Mutating a minibinder against Endonuclease III-like protein 1

Target, Endonuclease III-like protein 1: MRPQMVRRYQVLLALMLSSQTKDQVTAGAMQRLRARGLTVDSILQTDDNTLGKLIYPVGFWRTKVKFIKQTSAILQQHYNGDIPASLSELVALPGVGPKMAHLAMAVAWGIVSGIAVDTHVHRIANRLRWTKRMTRSPEETRIALEEWLPRELWSEVNGLLVGFGQQICLPVHPRCQTCLNKTLCPSAQSF

Starting binder: MSFQEKLKKLQRRIIKAQILKKKEKKARKLLSSGDDDEFMDALMEVIVAAKSFYADSNDNFFN

In silico complex, binder last:
Amino acid sequence: MRPQMVRRYQVLLALMLSSQTKDQVTAGAMQRLRARGLTVDSILQTDDNTLGKLIYPVGFWRTKVKFIKQTSAILQQHYNGDIPASLSELVALPGVGPKMAHLAMAVAWGIVSGIAVDTHVHRIANRLRWTKRMTRSPEETRIALEEWLPRELWSEVNGLLVGFGQQICLPVHPRCQTCLNKTLCPSAQSF
Amino acid sequence: MSFQEKLKKLQRRIIKAQILKKKEKKARKLLSSGDDDEFMDALMEVIVAAKSFYADSNDNFFN
Repeated sequence: MRPQMVRRYQVLLALMLSSQTKDQVTAGAMQRLRARGLTVDSILQTDDNTLGKLIYPVGFWRTKVKFIKQTSAILQQHYNGDIPASLSELVALPGVGPKMAHLAMAVAWGIVSGIAVDTHVHRIANRLRWTKRMTRSPEETRIALEEWLPRELWSEVNGLLVGFGQQICLPVHPRCQTCLNKTLCPSAQSF
Repeated sequence: MSFQEKLKKLQRRIIKAQILKKKEKKARKLLSSGDDDEFMDALMEVIVAAKSFYADSNDNFFN
């Protein structure tokens, strides 16, 4: 039986191996590793030479051996053998970049790395007419925004709109008089 | 860049993003309930789709 924690680790490992590597080579490396029972503990008990032979010819395999061992040690010592459920903690792991962390969140944790749309983002996106049509729910708003916004902007939009909604664009009596966007906002005159 | 080129670039990015999201959902479902080989195959499909979506980015899109 393989617990979901072991599969989450394997998601991260496959992503680390995949960088600058043909997909078939990554799949072969994963197959060889899985044949031995691929877990955090098994990787830490495998010496660097043997691990290198198992992943060869993955691109940059010597460097990836070191990153995989370092990351696995951190997971064992600080995360109880699991991968973090947080983008910032994933990106802090050796050999893990922002795009890998985004994919690991989506696949390993089912946390969709889309635009986080709460009631603030939902309200403001509709007030600004970023949704083209009024939407009925935060989920409809998320779908509408993701249809046209470049993915690179998704986390920035969330942080900006949550803060804006807490301080200026309030649910009741938005502070449009002090809003720097009031001249461009199609809803400012309604308040 | 012309308005038409901006629109085409945006449409391509949207299409690739939608494909990637579909593959992520499939792999996530199989992580909790699929057999090991189905899960690994779905994970490889995520990697393929991610490389296609990020192809217009810098060379280190997985780092």

All structures and binding effects here were predicted by a model, and none was measured experimentally.

Trial 1 applied L31I/M40F/M44F to the starting baseline. In binder helix 1, Leu31 touched target Gln4, Arg7 and Ala108; in helix 2, Met40 touched target Met30 and Arg34, and Met44 touched target Thr26 and Ala27. Scoring the mutations suggested essentially unchanged predicted binding, so they were dropped. Each phenylalanine added a contact, while Ile31 lost target Ala108 and a backbone hydrogen bond to Arg7. Gains and losses may have cancelled.

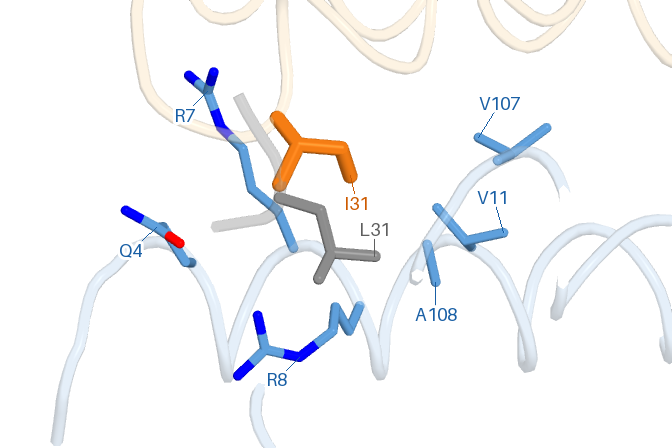
L31I near target Gln4, Arg7 and Ala108, with the old side chain gray, the new one orange and target residues blue. Throughout, dashed lines are the polar contacts of just the one model drawn; the description keeps to bonds found in a majority of the models.

Trial 2 made S32L in helix 1, where serine grazed target Gln4. Per the model, S32L probably boosted affinity, and it entered the baseline. Leucine also only grazed Gln4, but binder Arg28, Leu31 and Asp59 gained contacts with target Trp109, Arg8 and Lys99, respectively. Leucine's greater helix propensity may have steadied this segment.

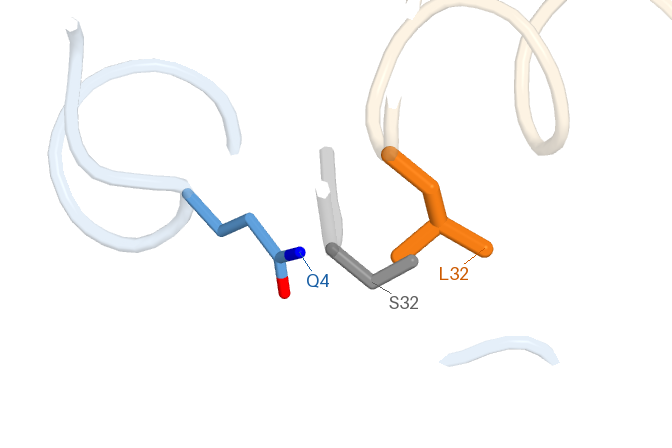
S32L beside target Gln4.

Trial 3 made Q11E in helix 1, where glutamine brushed target Trp130 and Leu184. In this variant, predicted binding was stronger than in the baseline, and Q11E was kept. Glutamate had no lasting target contact, and binder Leu10 lost target Trp130. The contacts did not explain the gain.

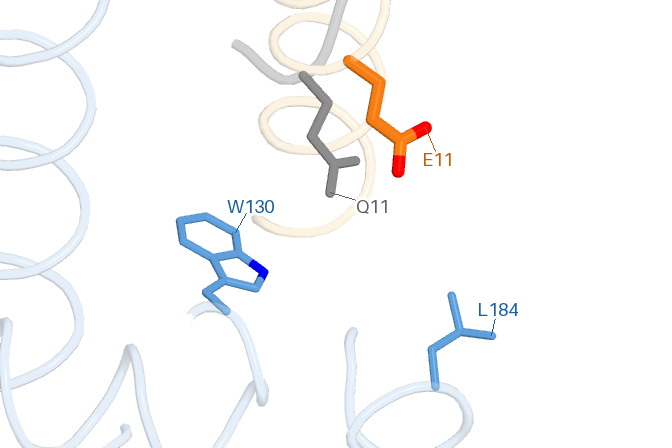
Q11E with target Trp130 and Leu184.

Trial 4 made L20Y in helix 1, where leucine rested against target Leu103. Versus the baseline, L20Y was predicted to bind worse and was discarded. Tyrosine kept Leu103 and reached target Glu152, but binder Glu24 lost target Val107, and binder Leu31 lost target Arg8 and Ala108. The larger ring may have disturbed packing farther along the helix.

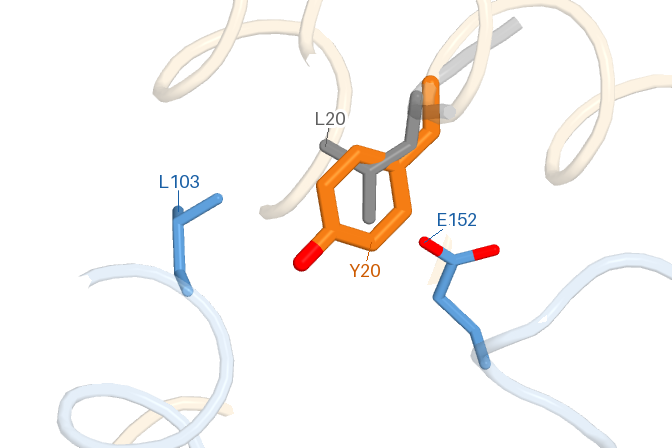
L20Y with target Leu103 and Glu152.

Trial 5 made S2Q in the binder's N-terminal loop, where serine touched target Leu180. Scoring S2Q suggested little change in predicted binding, and the baseline stood. Glutamine found no consistent partner, so the serine's contact probably mattered little.

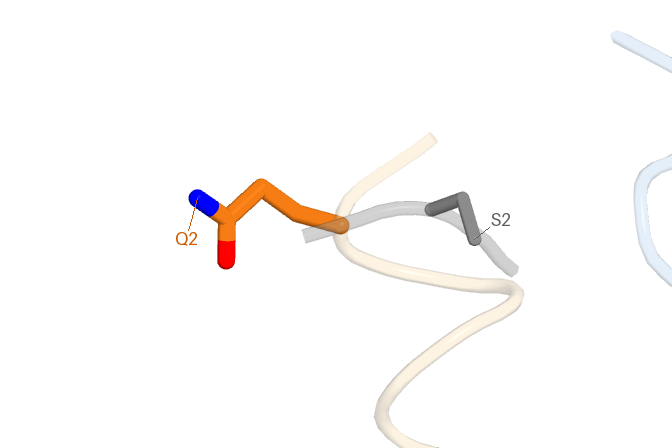
S2Q, with the old binder overlaid on the new pose and no target residue near enough to draw.

Trial 6 made R28H in helix 1. Arginine lay against target Val107, Trp109 and Gly110 and hydrogen-bonded to the Ala108 backbone. Per the model, R28H probably raised affinity, and it was carried forward. Histidine kept the packing but hydrogen-bonded to the Val107 and Gly110 backbones instead. A compact polar ring may have better suited this spot, where a target helix gave way to a loop.

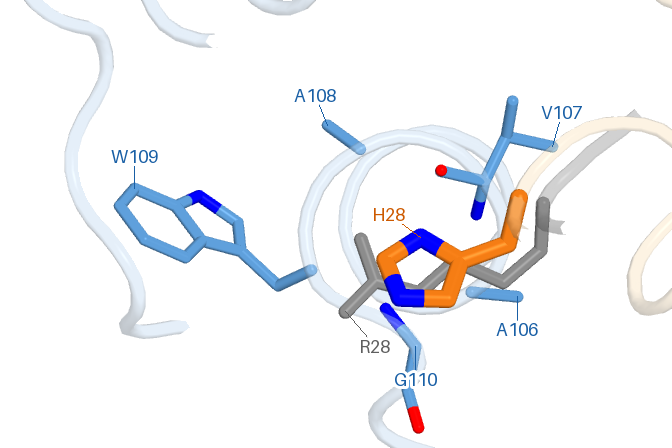
R28H with target Val107, Ala108, Trp109 and Gly110.

Trial 7 made F39Y in helix 2, where phenylalanine contacted target Arg7 and Val11. In this variant, modelled binding was weaker than in the baseline, so phenylalanine stayed. Tyrosine hydrogen-bonded to target Gln10 and the Arg7 backbone but lost Val11. Satisfying the hydroxyl may have drawn the ring off a more useful hydrophobic contact.

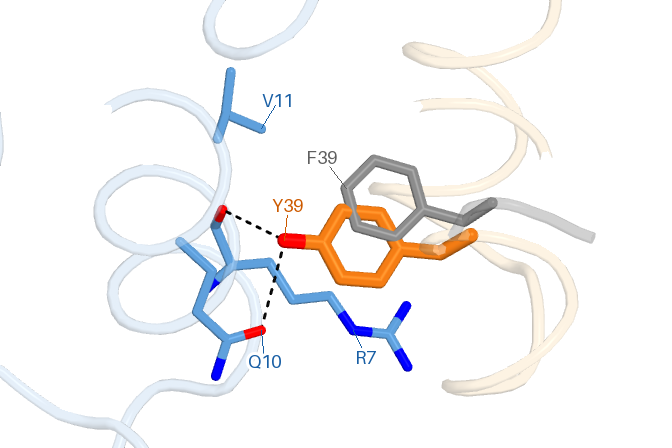
F39Y with target Arg7, Gln10 and Val11.

Trial 8 combined H28K/F61Y/F62Q. Binder His28 bonded to the target Val107 and Gly110 backbones. In the binder's C-terminal loop, Phe61 touched target Leu103, and Phe62 covered target Ser18, Ser19, Lys99, Met100 and Leu103. Versus the baseline, the combination was predicted to bind far worse and was rejected. Lys28 lost both hydrogen bonds, Tyr61 gained one to target Ser18, and Gln62 traded its packing for one to target Gln20. Losses at 28 or 62 were plausible causes, but neither was isolated.

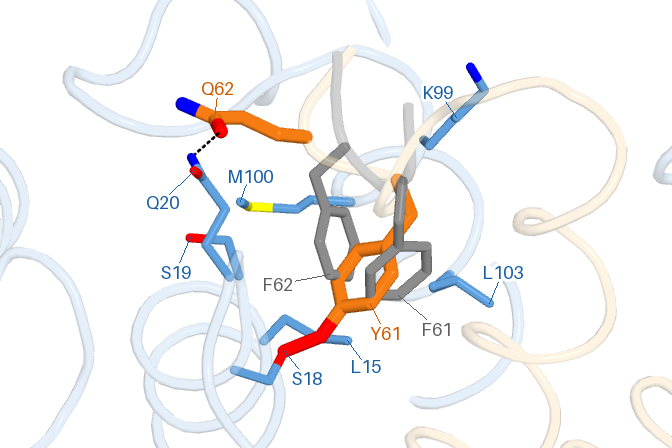
F61Y/F62Q with target Ser18, Gln20, Lys99, Met100 and Leu103.

Trial 9 made L43Y in helix 2, where leucine sat against target Val11 and Ala14. Scoring L43Y suggested much poorer predicted binding, and leucine was retained. Tyrosine kept both partners, hydrogen-bonded to the Val11 backbone and reached target Val107. However, binder Val46 lost Val107, and binder Leu20 and Ala50 lost target Leu103. The bulky polar ring probably crowded this hydrophobic patch.

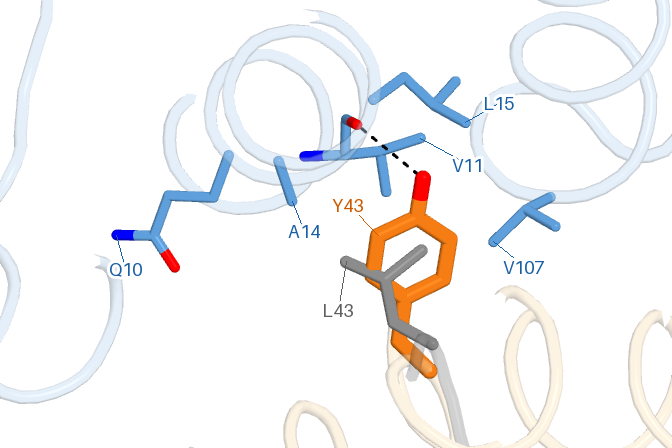
L43Y with target Val11, Ala14 and Val107.

Trial 10 made K21P in helix 1, where lysine touched target Glu152. Per the model, K21P probably lowered affinity, and it was set aside. Proline only skimmed target Ser155. Lacking a backbone amide hydrogen, it may have strained the helix, and it also removed a positive charge near Glu152.

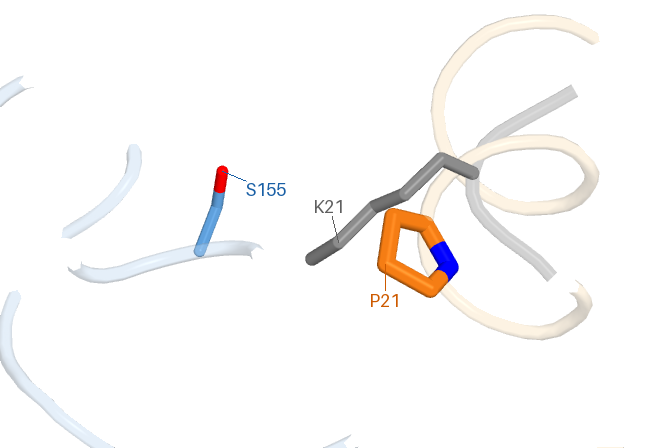
K21P near target Ser155, with the old binder overlaid on the new pose.

Trial 11 combined G34D/I47Q/Y54D. Between the binder helices, the Gly34 backbone hydrogen-bonded to target Arg7. In helix 2, Ile47 touched target Ala14 and Ser18, and Tyr54 touched target Lys99. In this variant, computed binding was far weaker than in the baseline, which stood. The binder shifted and Asp34 lost the Arg7 bond, although Gln47 bonded to the Ala14 backbone and Asp54 formed a salt bridge with Lys99. Losing glycine's flexibility or burying a polar amide could have hurt, but the effects were not separated.

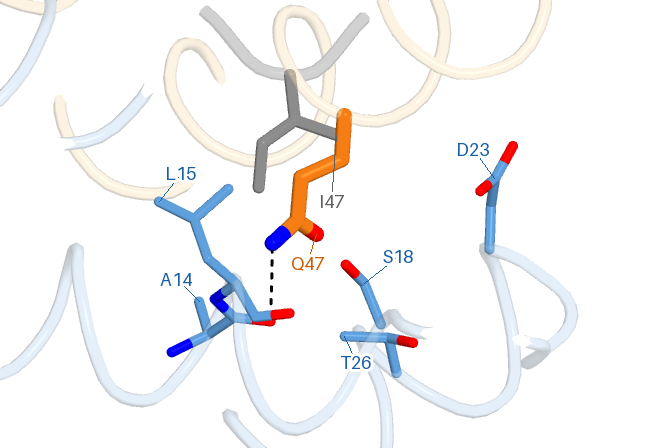
I47Q with target Ala14, Leu15 and Ser18.

Trial 12 made F53E in helix 2, where phenylalanine had no persistent target contact. Versus the baseline, F53E was predicted to bind about equally well and was not adopted. Glutamate found no partner either, suggesting that the position contributed little in this baseline.

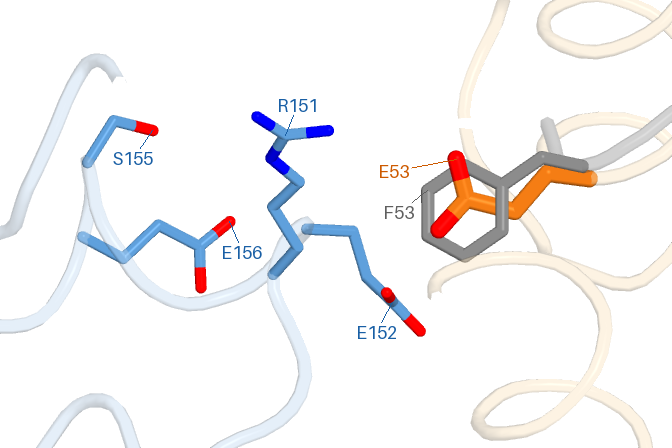
F53E with target Arg151, Glu152, Ser155 and Glu156.

Trial 13 made L31A in helix 1. Leucine nestled among target Gln4, Arg7, Arg8 and Ala108, its backbone hydrogen-bonded to Arg7. Scoring L31A suggested far poorer predicted binding, and it was dropped. Alanine made only glancing contacts and lost the hydrogen bond. Its methyl group was probably too small to fill the site.

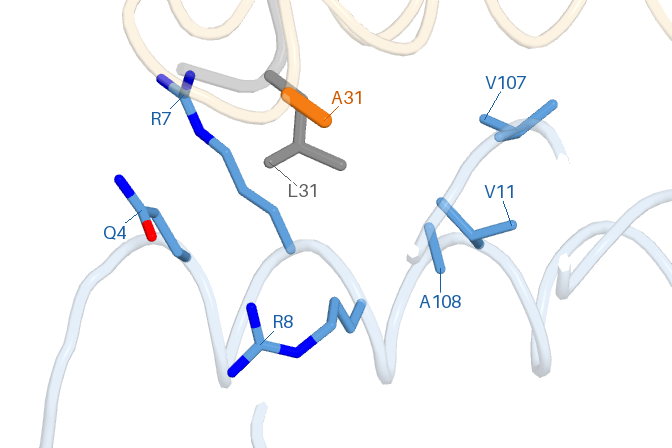
L31A with target Gln4, Arg7, Arg8 and Ala108.

Trial 14 combined E24L/L31F/F61L. In binder helix 1, Glu24 touched target Ala106 and Val107, and Leu31 filled the site just described; binder loop residue Phe61 touched target Leu103. Per the model, the combination probably cut affinity sharply, and it was discarded. Leu24 exchanged Val107 for Leu103, Phe31 kept leucine's contacts, and Leu61 disengaged. Binder His28 also lost its packing against Val107. Looser contact there may have contributed, but no single mutation could be blamed.

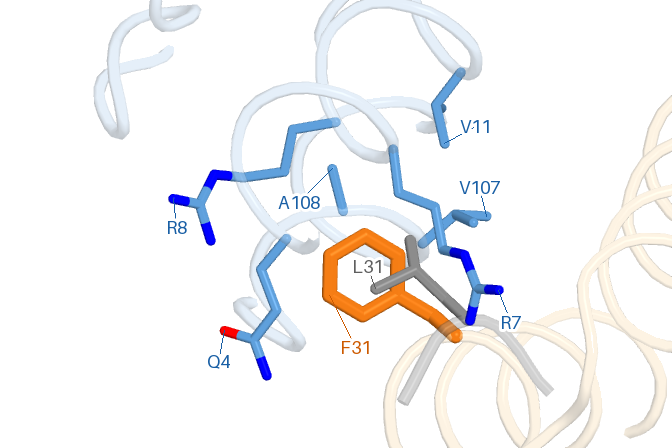
L31F with target Gln4, Arg7, Arg8 and Ala108.

Trial 15 combined L10T/K21R/N60D. In binder helix 1, Leu10 touched target Leu160 and Lys21 touched target Glu152; binder loop residue Asn60 made a backbone hydrogen bond to target Lys99. In this variant, predicted binding was stronger than in the baseline, and all three were kept. Thr10 had no stable contact, Arg21 lay against target Val112 despite the like charge of target Arg151 nearby, and Asp60 grazed target Gln20. These contacts did not clearly explain the gain, and no mutation was tested alone.

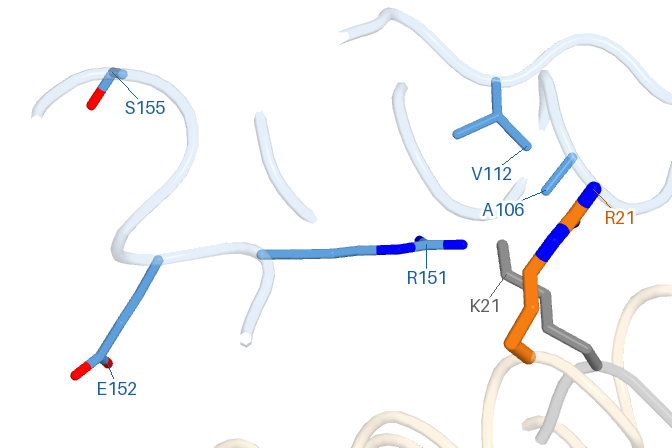
K21R with target Val112, Arg151 and Glu152.

The best design carried L10T/Q11E/K21R/R28H/S32L/N60D. It was predicted to bind far better than the start, with a confidently modelled interface.

Final binder: MSFQEKLKKTERRIIKAQILRKKEKKAHKLLLSGDDDEFMDALMEVIVAAKSFYADSNDDFFN

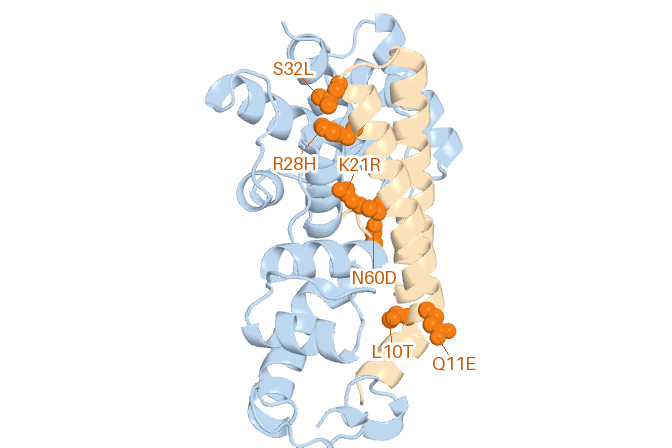
The final complex, with the target pale blue, the binder pale orange and side chains differing from the start as orange spheres.

Overall, the predictions favored a closely fitted hydrophobic binder face: Leu31 among target Gln4, Arg7, Arg8 and Ala108, Phe39 and Leu43 on target Val11, and Leu20 on target Leu103. They preferred histidine at binder position 28, bonded to the target backbone, and leucine at 32 and glutamate at 11 despite little direct side-chain contact. Support for binder Gly34, Ile47 and aromatic residues at 61 and 62 came only from combined mutations. Binder Asp36, Asp37 and Lys51 formed salt bridges with target Arg7, Arg34 and Asp23, respectively, but were never varied. The predictions disfavored alanine at 31, proline at 21 and tyrosine at 20, 39 or 43, even where it added hydrogen bonds.